# Mutating a helical minibinder against shikimate kinase

The binder covers a largely helical face of shikimate kinase from Planctomycetota. Aliphatic side chains and a tryptophan lie among serines across this surface, with acidic residues and an arginine around them.

Target sequence: MAHIALIGLPGSGKSTLGPLLGEALQAPFLDVDKVLEQSSGSTPRQWVEDLDWETFRSAESVVLASLHRNLEMSESLVLGCGGGIVEAAENRLILEKWQCVWLDAADEILVDRTCDSDRPDHPGISPRDVPRVLRAQREKWYRQLGGEAVDTSNLNPEEVLAIIMKRWGI

Starting binder sequence: SEAIDILQAILDVILDLFFLRFKHGRDDDDIIEYMEEIAEEYAEQSGDPKVKKIFDRLIKPLRRKQ

Folding the sequences together gives this model.
Amino acid sequence: MAHIALIGLPGSGKSTLGPLLGEALQAPFLDVDKVLEQSSGSTPRQWVEDLDWETFRSAESVVLASLHRNLEMSESLVLGCGGGIVEAAENRLILEKWQCVWLDAADEILVDRTCDSDRPDHPGISPRDVPRVLRAQREKWYRQLGGEAVDTSNLNPEEVLAIIMKRWGI
Amino acid sequence: SEAIDILQAILDVILDLFFLRFKHGRDDDDIIEYMEEIAEEYAEQSGDPKVKKIFDRLIKPLRRKQ
Repeated sequence: MAHIALIGLPGSGKSTLGPLLGEALQAPFLDVDKVLEQSSGSTPRQWVEDLDWETFRSAESVVLASLHRNLEMSESLVLGCGGGIVEAAENRLILEKWQCVWLDAADEILVDRTCDSDRPDHPGISPRDVPRVLRAQREKWYRQLGGEAVDTSNLNPEEVLAIIMKRWGI
Repeated sequence: SEAIDILQAILDVILDLFFLRFKHGRDDDDIIEYMEEIAEEYAEQSGDPKVKKIFDRLIKPLRRKQ
């Protein structure tokens, strides 16, 4: 039985690795932000643009808390978390009860992987600087929850999956 | 704040319905109707424009399925 949470900056590989890890563990994969989108009809960009970041972060936290509440101990789930999920202390308390896997990549790789995404803008921050700024804000929490990162910069998804499975004995 | 409180209340119910469908294949459209009534009452009683925006975001998509 596995409660696994993939955490890390945007572009680190969570949405690619999550389904593969779920398949390997014969467990469903859910993405917090996709669950919110499916439940509300609105993307993260729409949440931020039509309301604000505070409201989006609160909605994200409600989704995480609901996922955690509705998951029985006998069930397995692989959870993909938005990069900012770690910013709220409530979320970190929940995630401490999960097996967190911190996925990471070099800043230039993260920029390349996210340059065409529909993620909300970060006003006042150049897209090239976003990984550096977000890393400075969040790295301590990714490390607290997930220990050493799994670096996805130069590995294909199958190689990353093999590392994850070996590290957790799966 | 009142806006965050109503967000949590409405979204919690929506997510519980989502997980009933996900885990058990069950669907409860009657709860959607009750949520619409409750959310409309909250929006009518509130003077906070953020509450109306949250209502429009969470409840209006549910109405379009009917």

The 66-residue binder lays helix 1 along the target from Thr55 past Val62 to Asn70, while helix 3 meets the target around Ser40, Trp47 and Leu51. Every structure and effect on binding described here is computed, not measured. Each design is compared with the parent, meaning the best design up to that point.

## Design 1: K50I

K50I, in helix 3, is predicted to be damaging. The binder's Lys50 forms salt bridges with target Asp52 and Glu54 and a hydrogen bond to Thr55. Isoleucine can do neither and probably suits this acidic patch less well, though the mutant cannot be placed reliably.

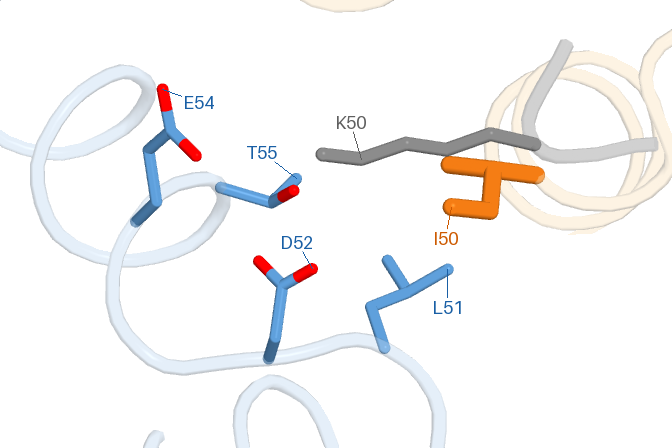
K50I near target Leu51, Asp52, Glu54 and Thr55, with the old side chain gray, the new one orange and target residues blue. Dashes in these pictures mark polar contacts in a single prediction; the discussion ignores those that don't recur across predictions.

## Design 2: L11R

The prediction for L11R is severely damaging. In helix 1, Leu11 rests against target Leu36, Ala59 and Val62. The mutant's position is uncertain, but burying a long, charged side chain in that nonpolar patch is likely to be costly.

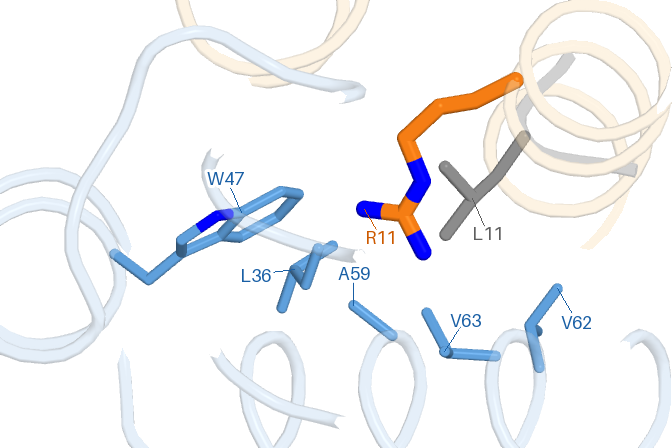
L11R laid onto the parent's pose, with target Leu36, Trp47, Ala59, Val62 and Val63.

## Design 3: F18W

F18W is predicted to be tolerated, with no clear gain. The binder's Phe18 touches target Val35, and tryptophan also reaches Leu30 and Ser39. Wider coverage alone is apparently not enough, and the starting design remains the parent.

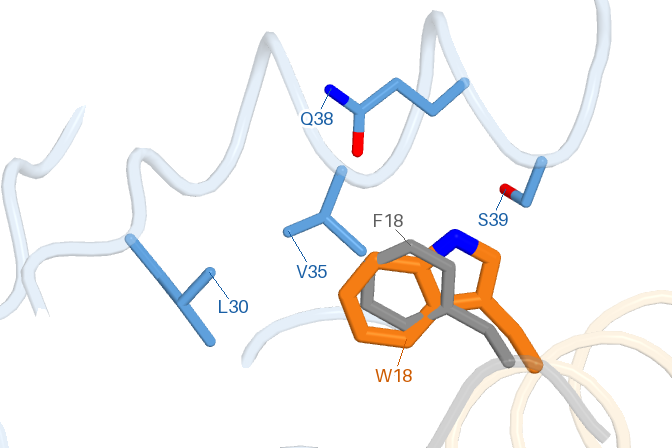
F18W beside target Leu30, Val35, Gln38 and Ser39.

## Design 4: K23Y

K23Y is predicted to be advantageous and is carried forward. Lys23, late in helix 1, hydrogen-bonds to the backbone of target Asn70 and pairs with Glu75. Tyrosine instead lies against target Glu72, while binder Arg57 loses contact with target Leu51. A broad ring may be worth more here than a flexible lysine's polar bonds.

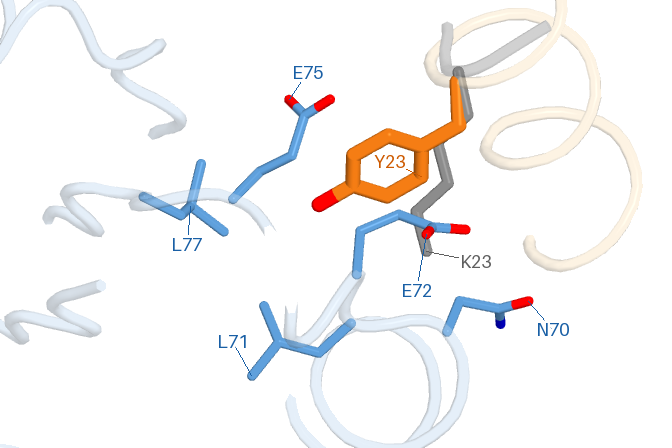
K23Y among target Asn70, Leu71, Glu72, Glu75 and Leu77.

## Design 5: H24R

H24R comes out as strongly damaging in the prediction. The binder's His24 only grazes target Glu72. Arginine forms a salt bridge with it, but binder Tyr23 loses its packing on that same glutamate, so the neighbors may be competing for one partner.

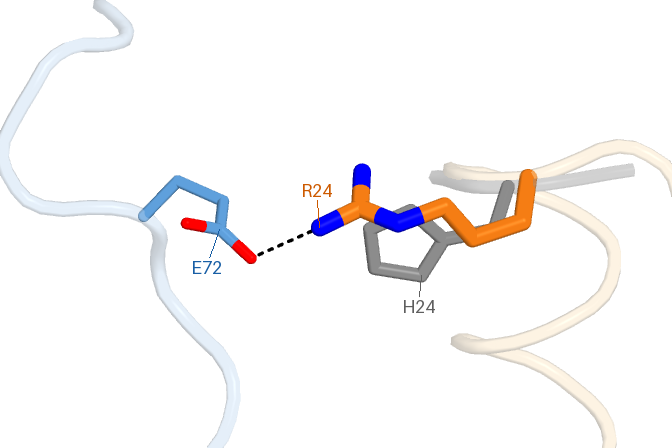
H24R with target Glu72.

## Design 6: F22T

F22T is predicted to be very damaging. Phe22 in helix 1 covers target Pro28 and Leu30, whereas threonine, presumably too short, makes no lasting contact. Binder Phe18 gains target Ser39, but binder Asp16, Tyr23 and Pro61 lose their respective contacts with target Asn70, Glu72 and Ser40.

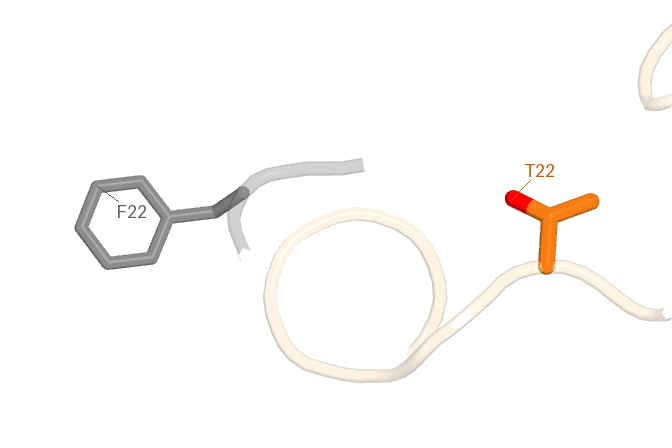
F22T with the parent laid onto the new pose and no target residue near enough to draw.

## Design 7: L15N

For L15N, the predicted effect is severely damaging. Leu15 in helix 1 sits against target Val62, Val63 and Ser66. No dependable pose emerges for the mutant, but a polar amide is plausibly a poor partner for the valines.

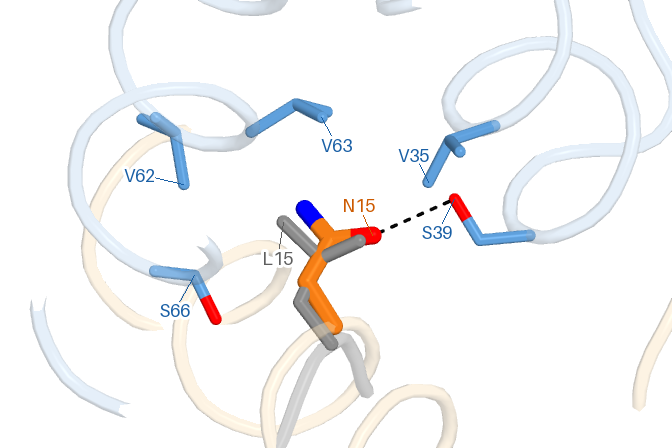
L15N with target Val35, Ser39, Val62, Val63 and Ser66.

## Design 8: Q8L

Q8L is predicted to be highly advantageous and joins K23Y in the parent. In helix 1, Gln8 touches only target Val62, while leucine spans Ser58, Ala59 and Val62, probably extending the binder's hydrophobic stripe.

Its neighbors also adjust. Binder Leu11 gains target Ser39 and Trp47, binder Ile4 trades target Ser58 for Leu51, and binder Leu7 releases target Ser58 and Ala59.

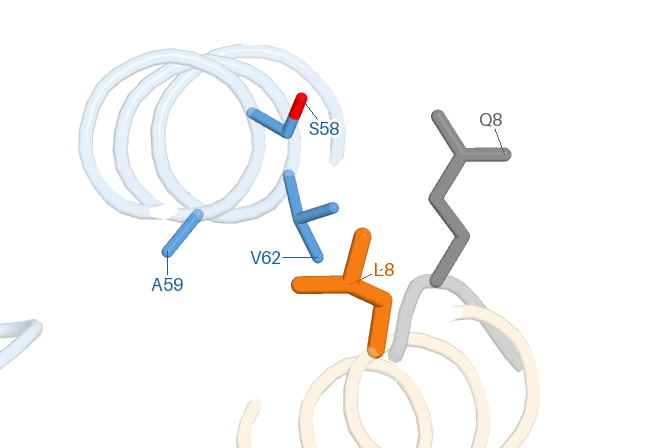
Q8L beside target Ser58, Ala59 and Val62.

## Design 9: P61A

P61A is advantageous by prediction and is kept. Pro61 in helix 3 presses on target Ser39, Ser40 and Gly41. Alanine merely brushes that stretch, and binder Leu11 loses target Trp47. The contacts do not explain the gain; removing a proline may help the helix form.

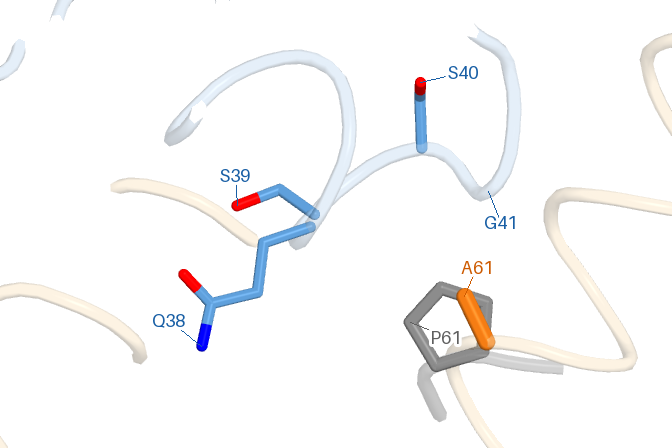
P61A near target Gln38, Ser39, Ser40 and Gly41.

## Design 10: F19Y

F19Y is predicted to be neutral and is not kept. Phe19 in helix 1 contacts target Leu30, Ser66, Leu67 and Asn70. Tyrosine shifts to target Asn70, Leu71 and Glu75, hydrogen-bonding to Glu75 and the Asn70 backbone. Binder Phe18 and Tyr23 gain contacts while binder Leu11 and Leu15 lose some, so the changes may cancel.

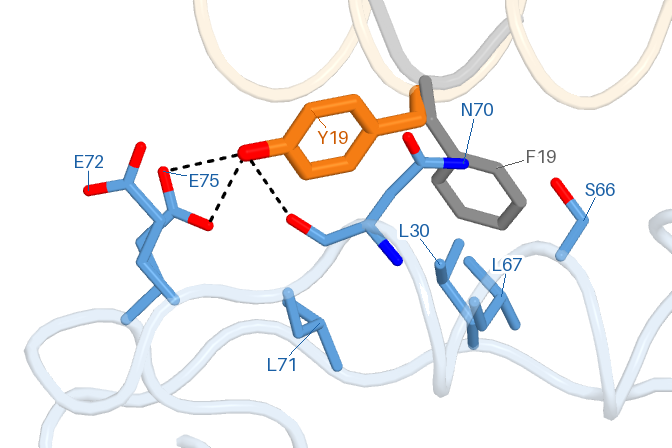
F19Y among target Leu30, Ser66, Leu67, Asn70, Leu71 and Glu75.

## Design 11: D12E

D12E is expected to be tolerated, leaving the parent in place. Either acid in helix 1 touches target Val62 and pairs with Arg69, so the extra length seems unimportant. Binder Leu11 regains target Trp47 as binder Leu15 loses target Ser66.

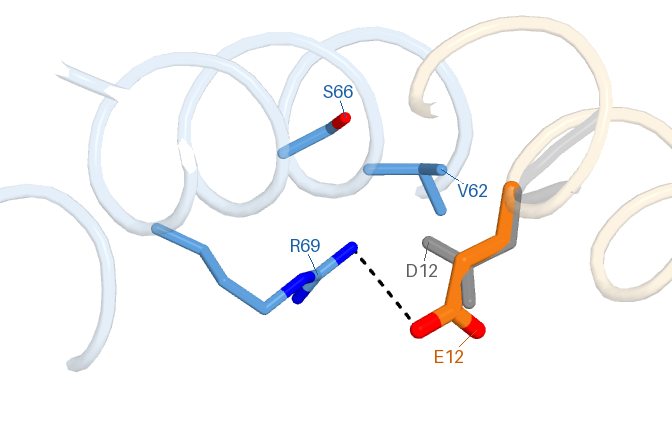
D12E with target Val62, Ser66 and Arg69.

## Design 12: L15V

L15V is predicted to be tolerated but is not adopted. Valine keeps target Val63 and Ser66 while giving up Ser39 and Val62, and binder Leu11 also loses target Ser39. Set beside L15N, this suggests that nonpolar character matters more here than exact size.

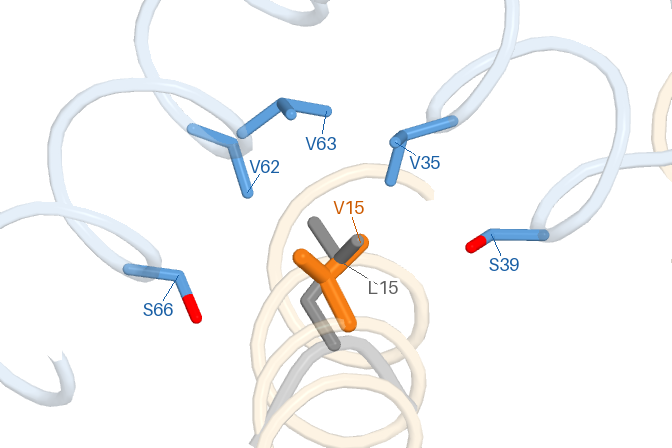
L15V with target Val35, Ser39, Val62, Val63 and Ser66.

## Design 13: F18Y

The prediction for F18Y is essentially neutral, so Phe18 stays. The ring still meets target Val35 and adds a hydrogen bond to Gln38. That may be offset by binder Leu11 losing target Ser39 and binder Tyr23 losing target Glu75.

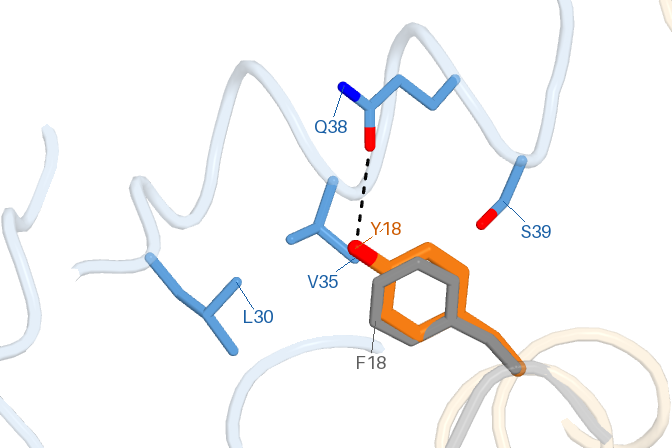
F18Y beside target Leu30, Val35, Gln38 and Ser39.

## Design 14: R26I

R26I is predicted to make little difference and is left behind. Neither side chain in this binder loop engages the target consistently, which probably explains the indifference, although binder Leu15 slips off target Ser66.

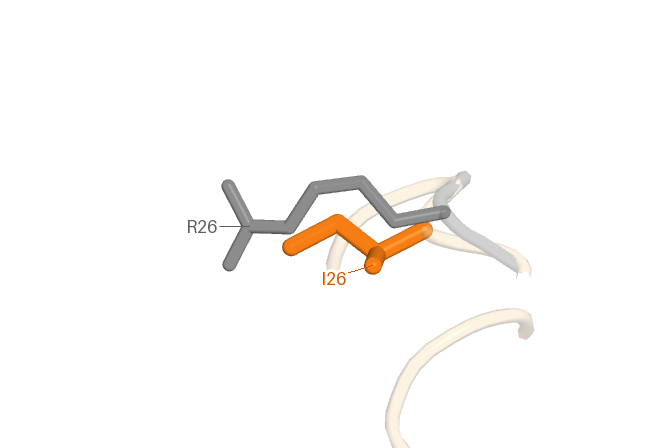
R26I, with no target residue near enough to draw.

## Design 15: F22T

On the parent that now includes Q8L and P61A, F22T is predicted to be damaging. Threonine again abandons target Pro28 and Leu30, and binder Phe18 loses target Val35. The penalty is smaller than before, but its recurrence suggests that the ring matters in both backgrounds.

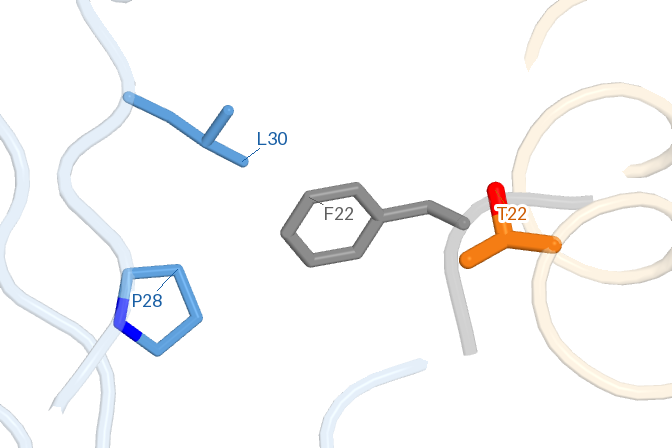
F22T near target Pro28 and Leu30.

## Design 16: I54L

I54L is computed to be tolerated, and the parent is unchanged. In helix 3, both isomers nestle against target Trp47, Asp50 and Leu51, so the position of the branch appears to matter little.

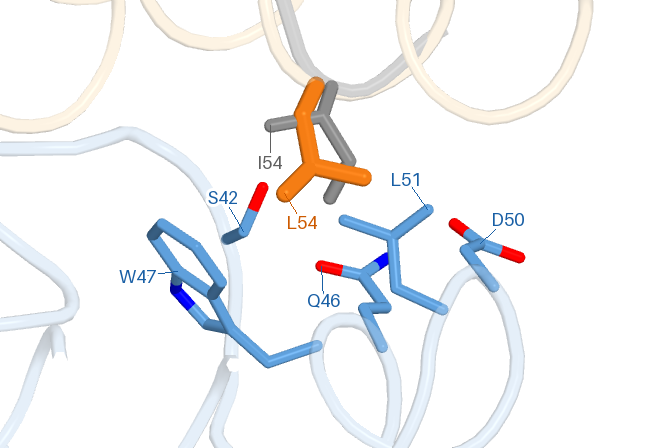
I54L among target Ser42, Gln46, Trp47, Asp50 and Leu51.

## Design 17: F18K

F18K is predicted to be strongly damaging. Lysine gives up target Val35 and only skims Gln38 and Ser39. Binder Leu15, Phe22 and Tyr23 also lose target Ser66, Leu30 and Glu72, respectively. Since tryptophan and tyrosine are tolerated, a ring here probably helps seat this part of helix 1.

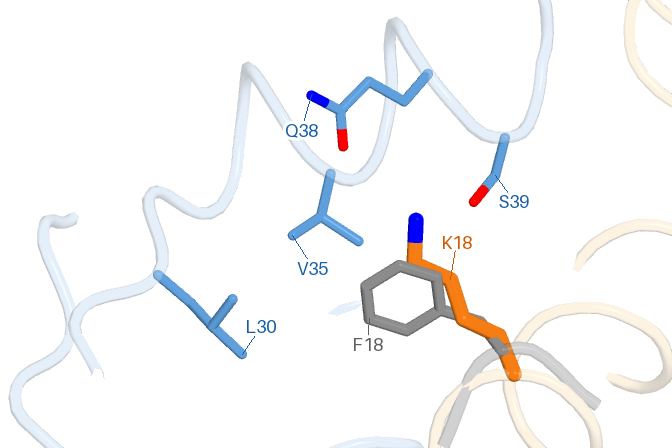
F18K beside target Leu30, Val35, Gln38 and Ser39.

## Design 18: K50L

The predicted effect of K50L is damaging. In this parent, Lys50 simply rests against target Asp50, as does leucine, so no broken salt bridge accounts for it. Binder Leu11, Ile14 and Leu15 lose target Val62, Ser39 and Ser66, respectively. Together with K50I, the result hints that this acidic region prefers a positive charge nearby.

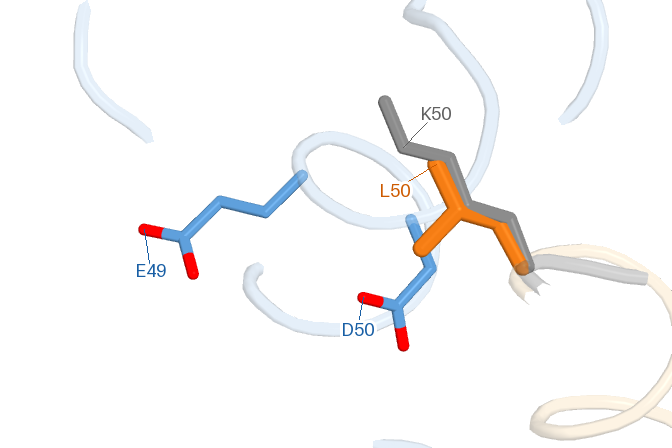
K50L with target Glu49 and Asp50.

## The design carrying Q8L, K23Y and P61A

The best design overall is design 9, which combines these three mutations. It is predicted to be far better than the start, with a confidently modelled interface.

Final binder sequence: SEAIDILLAILDVILDLFFLRFYHGRDDDDIIEYMEEIAEEYAEQSGDPKVKKIFDRLIKALRRKQ

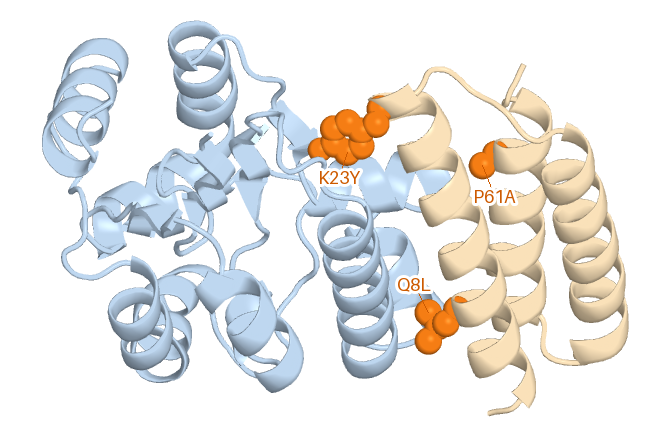
The final complex, with the target pale blue, the binder pale orange and the Q8L, K23Y and P61A side chains as orange spheres.

## What this target wants from a binder

The predictions favor an aliphatic stripe on helix 1, with binder Leu8, Leu11 and Leu15 facing the target around Ala59, Val62 and Val63. Valine also serves at position 15. Further along they favor rings: any of the three tested aromatics at binder position 18 on target Val35, phenylalanine or tyrosine at 19 by target Asn70, phenylalanine at 22 on target Pro28 and Leu30, and tyrosine at 23 against target Glu72. Binder Asp12 and Asp16 pair with target Arg69, and glutamate does about as well at 12.

On helix 3, the predictions favor lysine at 50 near the target's acidic patch, isoleucine or leucine at 54 against target Trp47 and Leu51, and alanine over proline at 61.

They disfavor arginine at binder position 11, asparagine at 15, lysine at 18, threonine at 22 and aliphatic replacements at 50. Added polar bonds are no guarantee either: the new hydrogen bonds from positions 18 and 19 bring no clear predicted gain, and the salt bridge from Arg24 comes with lost packing next door and a large predicted penalty.